The target was a PIN domain-containing protein from the Terrabacteria group, with the sequence: MRLAVDANVLIAELPRVRGRKLVKNPGLNLFIAAKAWEEAVYELPGKIDRIIRQSGMSSADGKAFLEACLALVLERVEIVEQSSYLNWREQALLRIPRDPGDWPTVALALSQDMAIWTNDQDFFGCGLPVWTTETLLAFLESNLLSDTP

The starting design was a 67-residue minibinder with three helices: QKEAREARRAQIEKMEAKLKKQMREYKKSGGDDYGLFIPIFKMILKFAAIGSKEDAKAFLKALRDYQ

Folding the sequences together gives this model.
Amino acid sequence: MRLAVDANVLIAELPRVRGRKLVKNPGLNLFIAAKAWEEAVYELPGKIDRIIRQSGMSSADGKAFLEACLALVLERVEIVEQSSYLNWREQALLRIPRDPGDWPTVALALSQDMAIWTNDQDFFGCGLPVWTTETLLAFLESNLLSDTP
Amino acid sequence: QKEAREARRAQIEKMEAKLKKQMREYKKSGGDDYGLFIPIFKMILKFAAIGSKEDAKAFLKALRDYQ
């Protein structure tokens, strides 16, 4: 399954066990628009640092956790250069009128016929498949037993 | 085309030099200065976007091996 990852979901979920479970899953091929990656670069280290400080981890454990998160995202998430999806900008803007700042994620997904991994309802109705973290976990967990409503 | 490629190469070299400098400072601290560690993380992530992902992973491995 090929997924265009919303920067906000990566920032929120990578520090969590459930998020790392999804990022590690070999059945998922994860892609992020280079513009969305810039947002993740700006926010993700600070988010993880805050979690470490609030958890009371030692300095050594905190460093190991940060290294593990960074190593995982560099291994598992492909950064897609803007030239690959820029031609889809005008169409993407029409598809996400409630939050036009997310157009790079939509444009990436349109350019390569991907679903989107996001928890943001502003992607609802964009005309592409949208997976929340909860629905993605539920789908992958039920993969062995088909269960259609 | 030629000027854009030269500008990108210069940007990569500048970022690489900054990253190496920060890693040397971190090593001198004995690998204990957490405040130095966070900026190094941000630079590695930026480097993955404009340089090579393989080189970014190599920097991360070197940082991990400083322990």

The site was a largely helical face of the target, where the hydrophobic residues W37, V41, P45, L66, L70 and L74 lay among the charged D49, K63, E67 and E75. From its second helix, the starting binder set L45 against target W37, V41, P45, L70 and L74, and F37 and F41 against target L66 and E67. From its third helix, K53 hydrogen-bonded to the backbone of target L74 and V77, and K57 formed a salt bridge with target E75. Binder Y26, G31 and D32 made polar contacts with target K63. Nothing was measured in the laboratory: the structures were computed, and each effect was judged from the predicted interface.

The first mutant, A56P, ranked lower than the starting design. Binder A56, in the third helix, only grazed target L74, and with proline there the binder could not be placed reliably. Proline lacks the amide hydrogen that a helix needs, so it probably distorted the segment carrying binder K53 and K57.

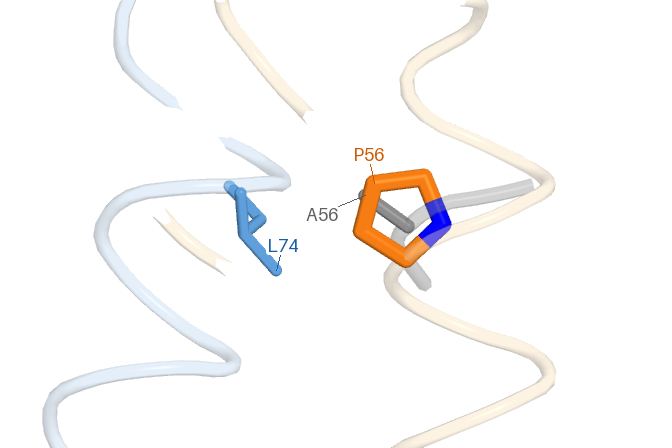
Binder mutation A56P beside target L74, with the old side chain in gray, the new one in orange and the target in blue. In every panel, a dashed line is a polar contact in that particular model; the discussion ignores those that don't recur across predictions.

I44K was predicted to be severely damaging. Binder I44, in the second helix, had made only marginal contact with target L74, yet the lysine mutant had no dependable binding pose. A charge may have been costly so near the hydrophobic patch, or the isoleucine may have supported the binder's own fold.

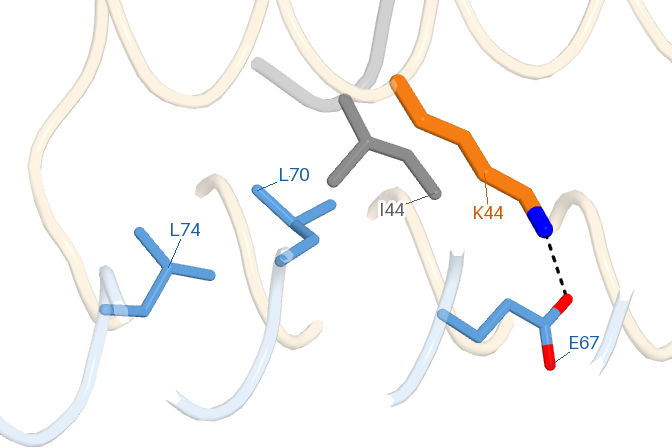
Binder mutation I44K with target E67, L70 and L74.

With I38W, the modelled interaction became much weaker. Binder I38, earlier in the same helix, had rested against target D49, whereas the mutant gave no convincing complex. The bulky indole ring plausibly did not fit the space between the helices.

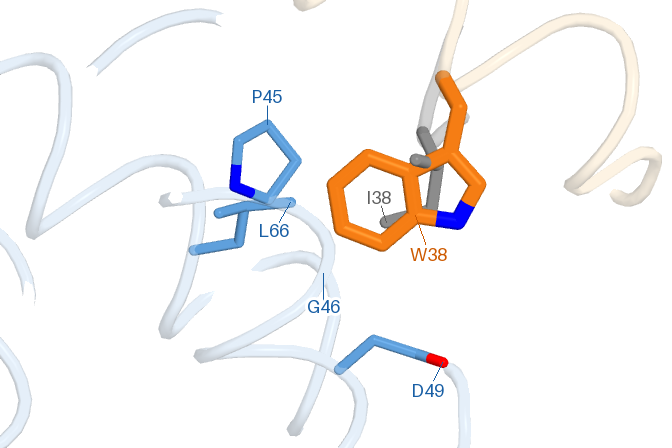
Binder mutation I38W near target P45, G46, D49 and L66.

The double mutant carrying I44K and K53R ranked far lower than the starting design. Binder K53 had lain against target L74 and bonded to the backbone of target L74 and V77, but the mutant's placement was too uncertain to show whether arginine could do likewise. Since I44K alone had already caused a large drop, the effect of K53R remained unknown.

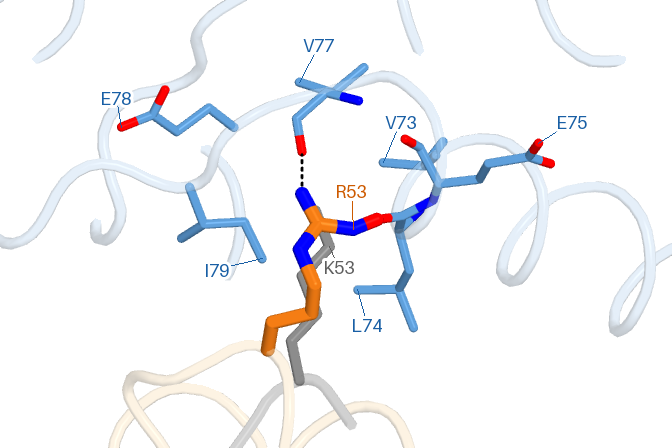
Binder mutation K53R with target L74, E75, V77 and their neighbours.

The predicted effect of L45E was strongly negative. Binder L45 had sat amid target W37, V41, P45, L70 and L74, with a backbone hydrogen bond to W37, and no credible pose remained after the change. Burying a carboxylate there would likely strip it of water without offering a countercharge.

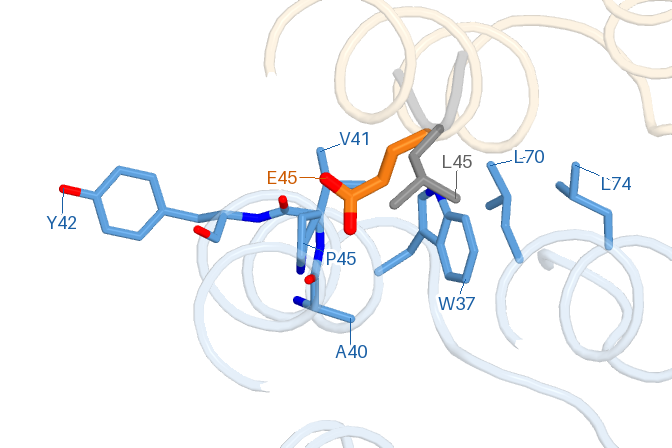
Binder mutation L45E, laid onto the earlier design's pose, among target W37, V41, P45, L70 and L74.

A48S was predicted to destabilize the complex. Binder A48, in the second helix, had lightly brushed target L74 and I79, and the serine mutant could not be positioned with confidence. A hydroxyl may have suited these nonpolar surroundings poorly, and serine also favors helices less than alanine does.

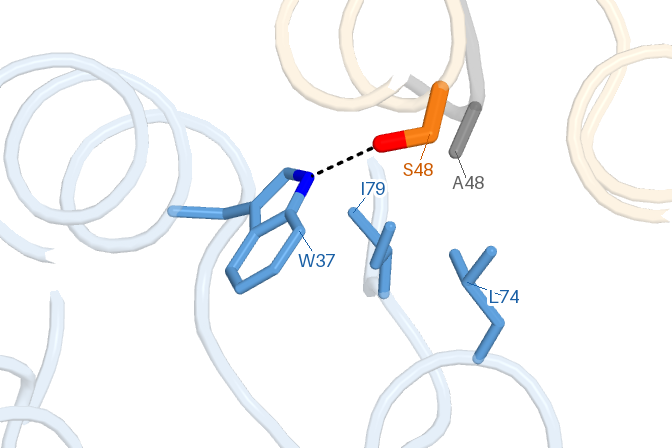
Binder mutation A48S facing target W37, L74 and I79.

L45M was predicted to be advantageous, and this mutant became the current lead. Binder M45 kept the backbone hydrogen bond to target W37 and the packing against W37, V41, P45 and L70, while exchanging target L74 for A40. Elsewhere, binder Q67 came to lie against target K63. Methionine is hydrophobic like leucine, but its longer, unbranched chain probably followed the shape of this surface more closely.

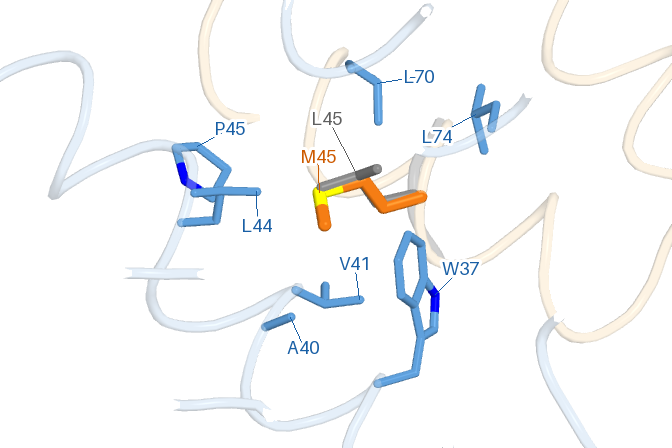
Binder mutation L45M among target W37, A40, V41, L44, P45, L70 and L74.

Introduced into the current lead, Q67E ranked lower. The binder's C-terminal Q67 had leaned on target K63 and hydrogen-bonded to target E67, whereas the new glutamate put a negative charge close to that same acidic residue. Repulsion and the loss of a hydrogen-bond donor likely outweighed the contact gained between binder I38 and target D49.

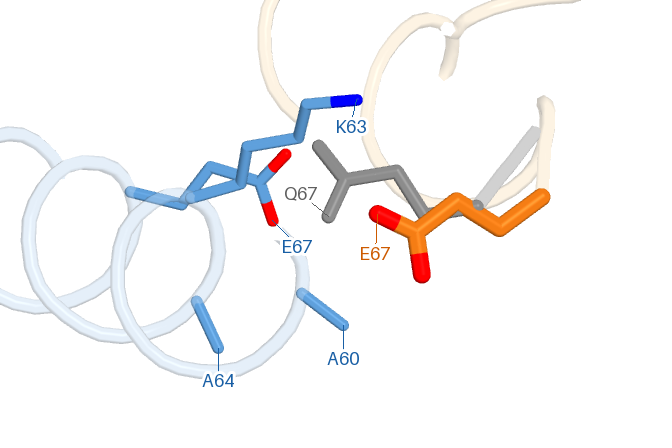
Binder mutation Q67E near target A60, K63, A64 and E67.

Combining D32S with A48E made the modelled interaction far weaker. In the current lead, binder D32 sat in a loop just within reach of target K63, and binder A48 skimmed target L74 and I79. The double mutant had no well-defined pose. A charge beside those hydrophobic residues was a plausible cause, although neither mutation was tested alone.

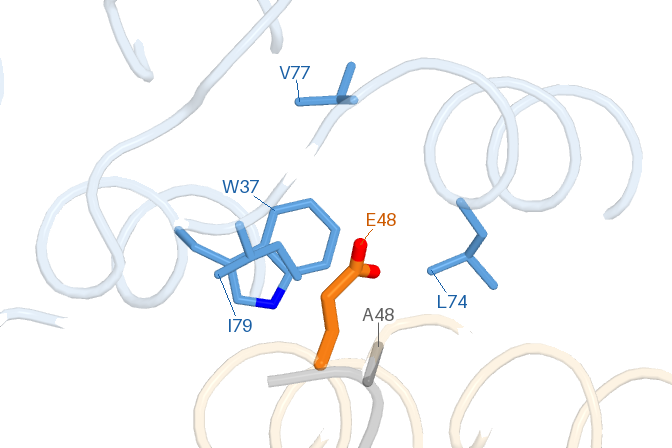
Binder mutation A48E, superposed on the earlier design's pose, with target W37, L74, V77 and I79.

For A56F, the predicted effect was negative. Where binder A56 had scarcely reached target L74, phenylalanine packed against target W37, L70, V73, L74 and I79, and the binder shifted. Binder Y34 gained contact with target P45 and I48, including a hydrogen bond to the P45 backbone. However, binder G31 lost its backbone hydrogen bond to target K63, and binder F37 and K42 parted from target E67 and P45, respectively. The ring seemed to win local packing at the expense of the wider fit.

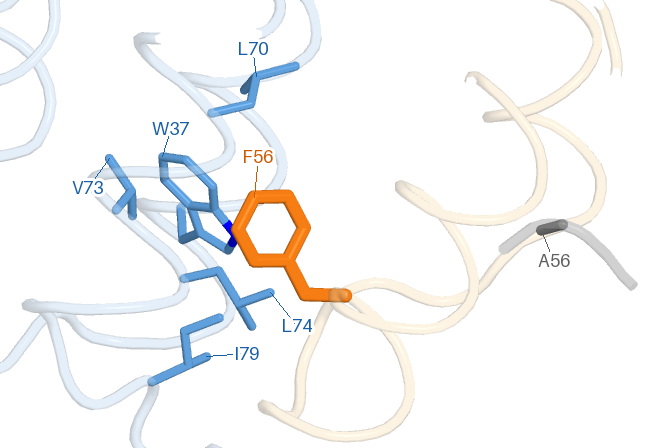
Binder mutation A56F, with the old binder laid onto the new pose, against target W37, L70, V73, L74 and I79.

I44A was predicted to destabilize the complex greatly. Binder I44 had only a glancing contact with target L70 in the current lead, too little to explain why shortening it left no reliable pose. As alanine adds no charge, the result suggested that the isoleucine's hydrophobic bulk mattered, perhaps in holding the binder's helices together.

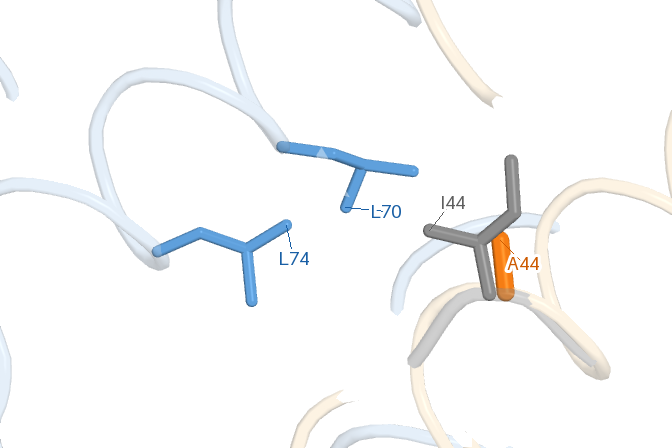
Binder mutation I44A beside target L70 and L74.

The A56E mutant ranked far below the current lead. It put a longer, charged side chain where binder A56 had just met target L74, and its binding mode was uncertain. Together with the proline and phenylalanine results, this suggested a position suited to a small, nonpolar, helix-forming residue.

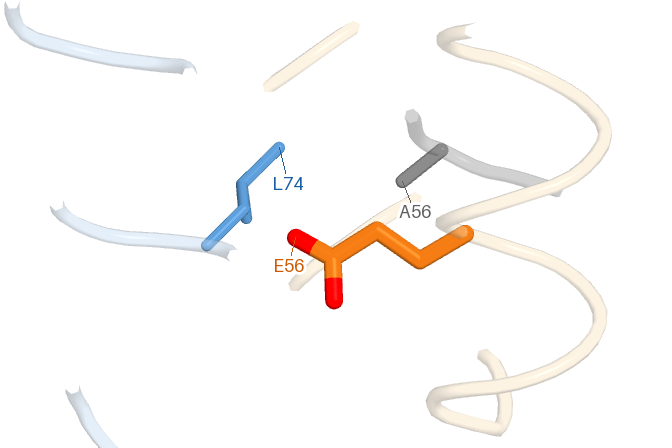
Binder mutation A56E, overlaid on the earlier design's pose, next to target L74.

F41I was predicted to stabilize the complex and joined L45M in the current lead. Binder F41, in the second helix, had lain against target L66, E67 and L70. Isoleucine kept L70, gave up the other two and reached target P45. The compact aliphatic side chain may have fitted between P45 and L70 more comfortably than the ring had fitted its own surroundings.

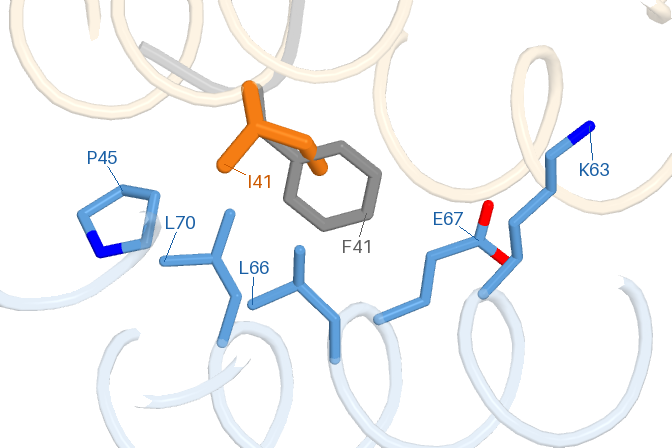
Binder mutation F41I with target P45, K63, L66, E67 and L70.

I44M weakened the modelled interaction. The faint contact between binder I44 and target L70 gave way to a methionine with no persistent partner on the target. With lysine and alanine also disfavored, the position appeared to need the branched shape of isoleucine as well as its hydrophobicity, though the target contacts did not establish why.

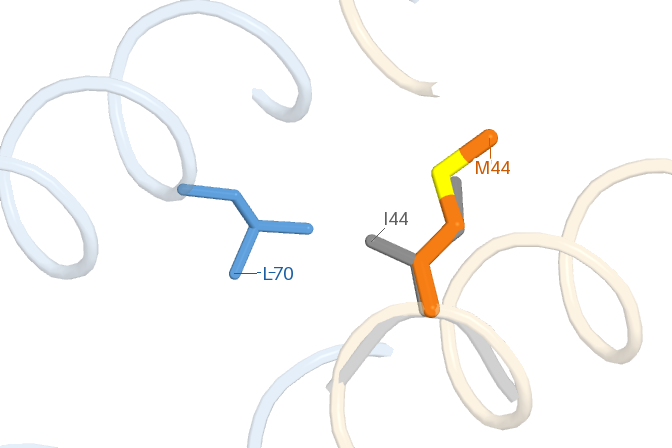
Binder mutation I44M near target L70.

A49L was predicted to be tolerated, ranking about level with the current lead, which stayed unchanged. Binder A49, late in the second helix, had hardly touched target W37 and I79, while leucine extended onto target A34, W37 and E38. There was evidently room for a larger side chain, but the added packing brought no clear predicted benefit.

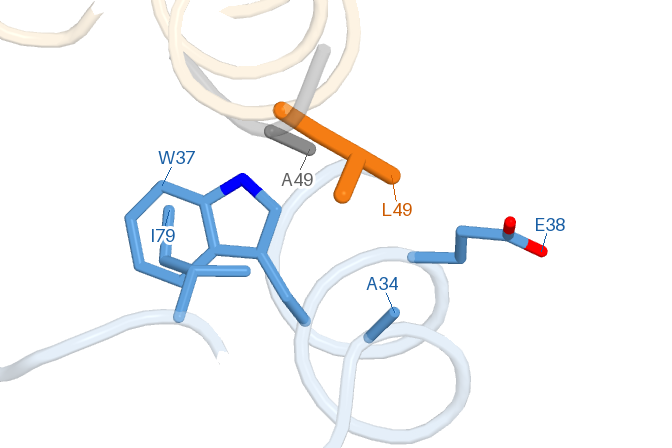
Binder mutation A49L facing target A34, W37, E38 and I79.

The mutant pairing A49L with Q67N ranked higher, and both mutations were carried into the current lead. Binder L49 again covered target A34, W37 and E38. At the C-terminus, binder Q67 had rested on target K63, whereas N67 hydrogen-bonded to target E67, against which binder L63 now also packed. The shorter neutral amide may have helped to seat the end of the third helix. Since A49L alone had made little difference, Q67N was implicated in the gain, but whether it needed the leucine was not tested.

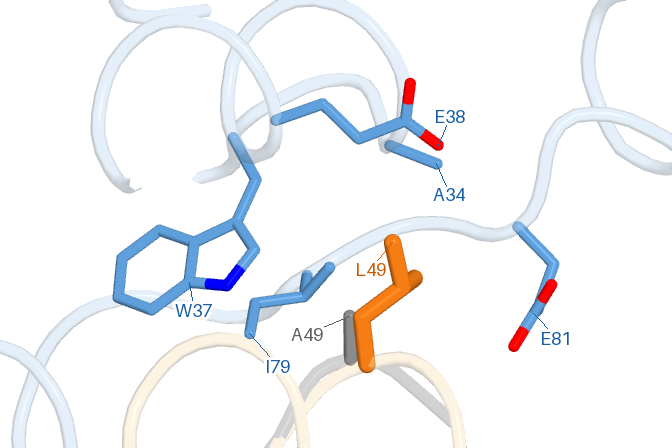
Binder mutation A49L in the double mutant, with target A34, W37, E38, I79 and E81.

R64E left the modelled interaction essentially unchanged and was not retained. Binder R64, in the third helix, had packed against target E67, and glutamate kept that contact despite bringing like charges together. The contacts did not explain why this was tolerated when Q67E had not been, although exposure to solvent might have softened the repulsion.

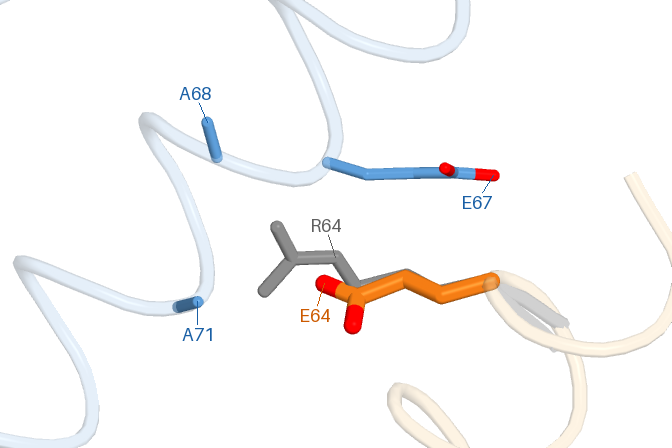
Binder mutation R64E beside target E67, A68 and A71.

The predicted effect of D32R was neutral, so the current lead was kept. Binder D32 had been at the fringe of target K63, and arginine found no lasting contact with the target. Binder I38 and L63 also lost their packing against target P45 and E67, respectively. Tolerance of a charge reversal suggested that this loop position contributed little in the current lead, despite its salt bridge in the starting design.

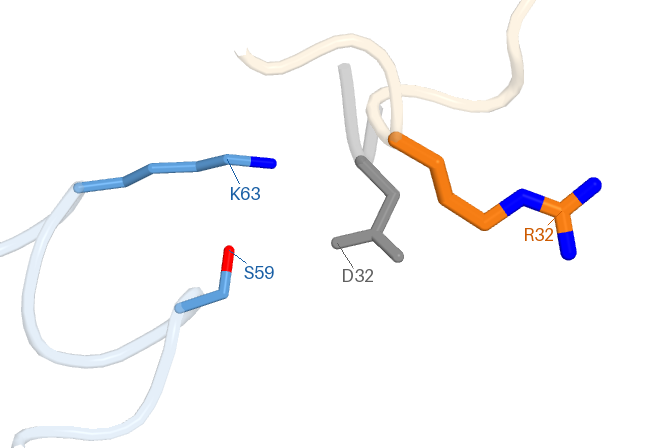
Binder mutation D32R near target S59 and K63.

Together, I38H and M45I were predicted to be highly damaging. Binder I38 had contacted target P45 and D49, of which histidine kept only P45. Isoleucine at binder position 45 still met target W37, V41 and L70, but lacked methionine's contacts with A40, L44 and P45 and its backbone hydrogen bond to W37. A salt bridge between binder R8 and target E81 also disappeared, as did the packing of binder I41 on target P45 and of binder K46 on target V41. A polar ring and a shorter, β-branched side chain could each have loosened the second helix's fit, and their effects could not be separated.

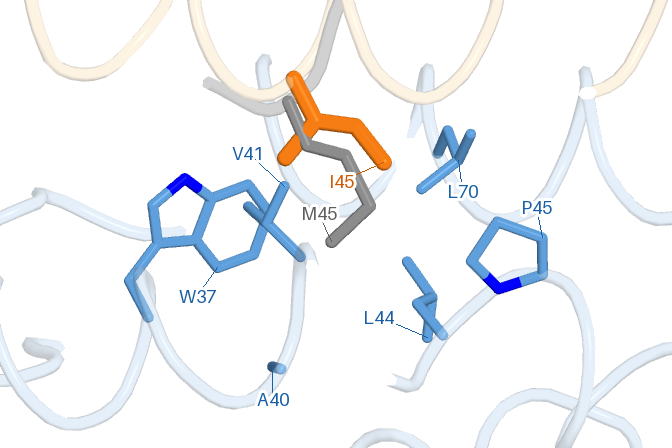
Binder mutation M45I among target W37, A40, V41, L44, P45 and L70.

The best design overall carried F41I, L45M, A49L and Q67N, ranked far higher than the starting design and had a confidently predicted interface. Its sequence was: QKEAREARRAQIEKMEAKLKKQMREYKKSGGDDYGLFIPIIKMIMKFALIGSKEDAKAFLKALRDYN

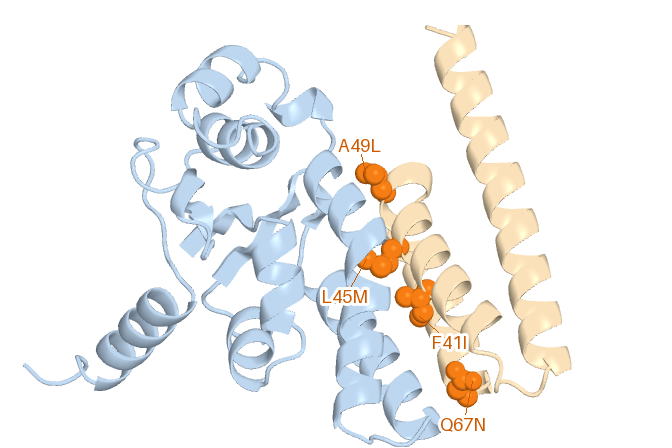
The whole final complex, with the target in pale blue, the binder in pale orange and the side chains that differ from the start as orange spheres.

Against this target, the predictions favored a binder whose second helix presented closely fitting hydrophobic side chains. At the centre, flexible M45 spanned target W37, A40, V41, L44, P45 and L70. Binder I41 bridged target P45 and L70, binder I38 lay on target P45 and D49, and leucine was accommodated at binder position 49 beside target W37. Alongside that leucine, the preferred C-terminal residue was asparagine, a neutral hydrogen-bond donor to target E67. The best model also kept polar links from binder Y26 and G31 to target K63, from binder K53 to the backbone of target L74 and V77, and from binder K57 to target E75, as well as packing by binder Y34, F37 and L60, although none of these was tested individually.

The predictions also favored keeping isoleucine at binder position 44 and alanine at 48 and 56, little as these touched the target. They disfavored charged or polar replacements in and around the hydrophobic patch, proline at position 56, large aromatic rings at 38 or 56, and an acidic side chain at 67. Charge reversals were tolerated at binder positions 32 and 64, and additional contacts did not by themselves make the modelled interaction stronger.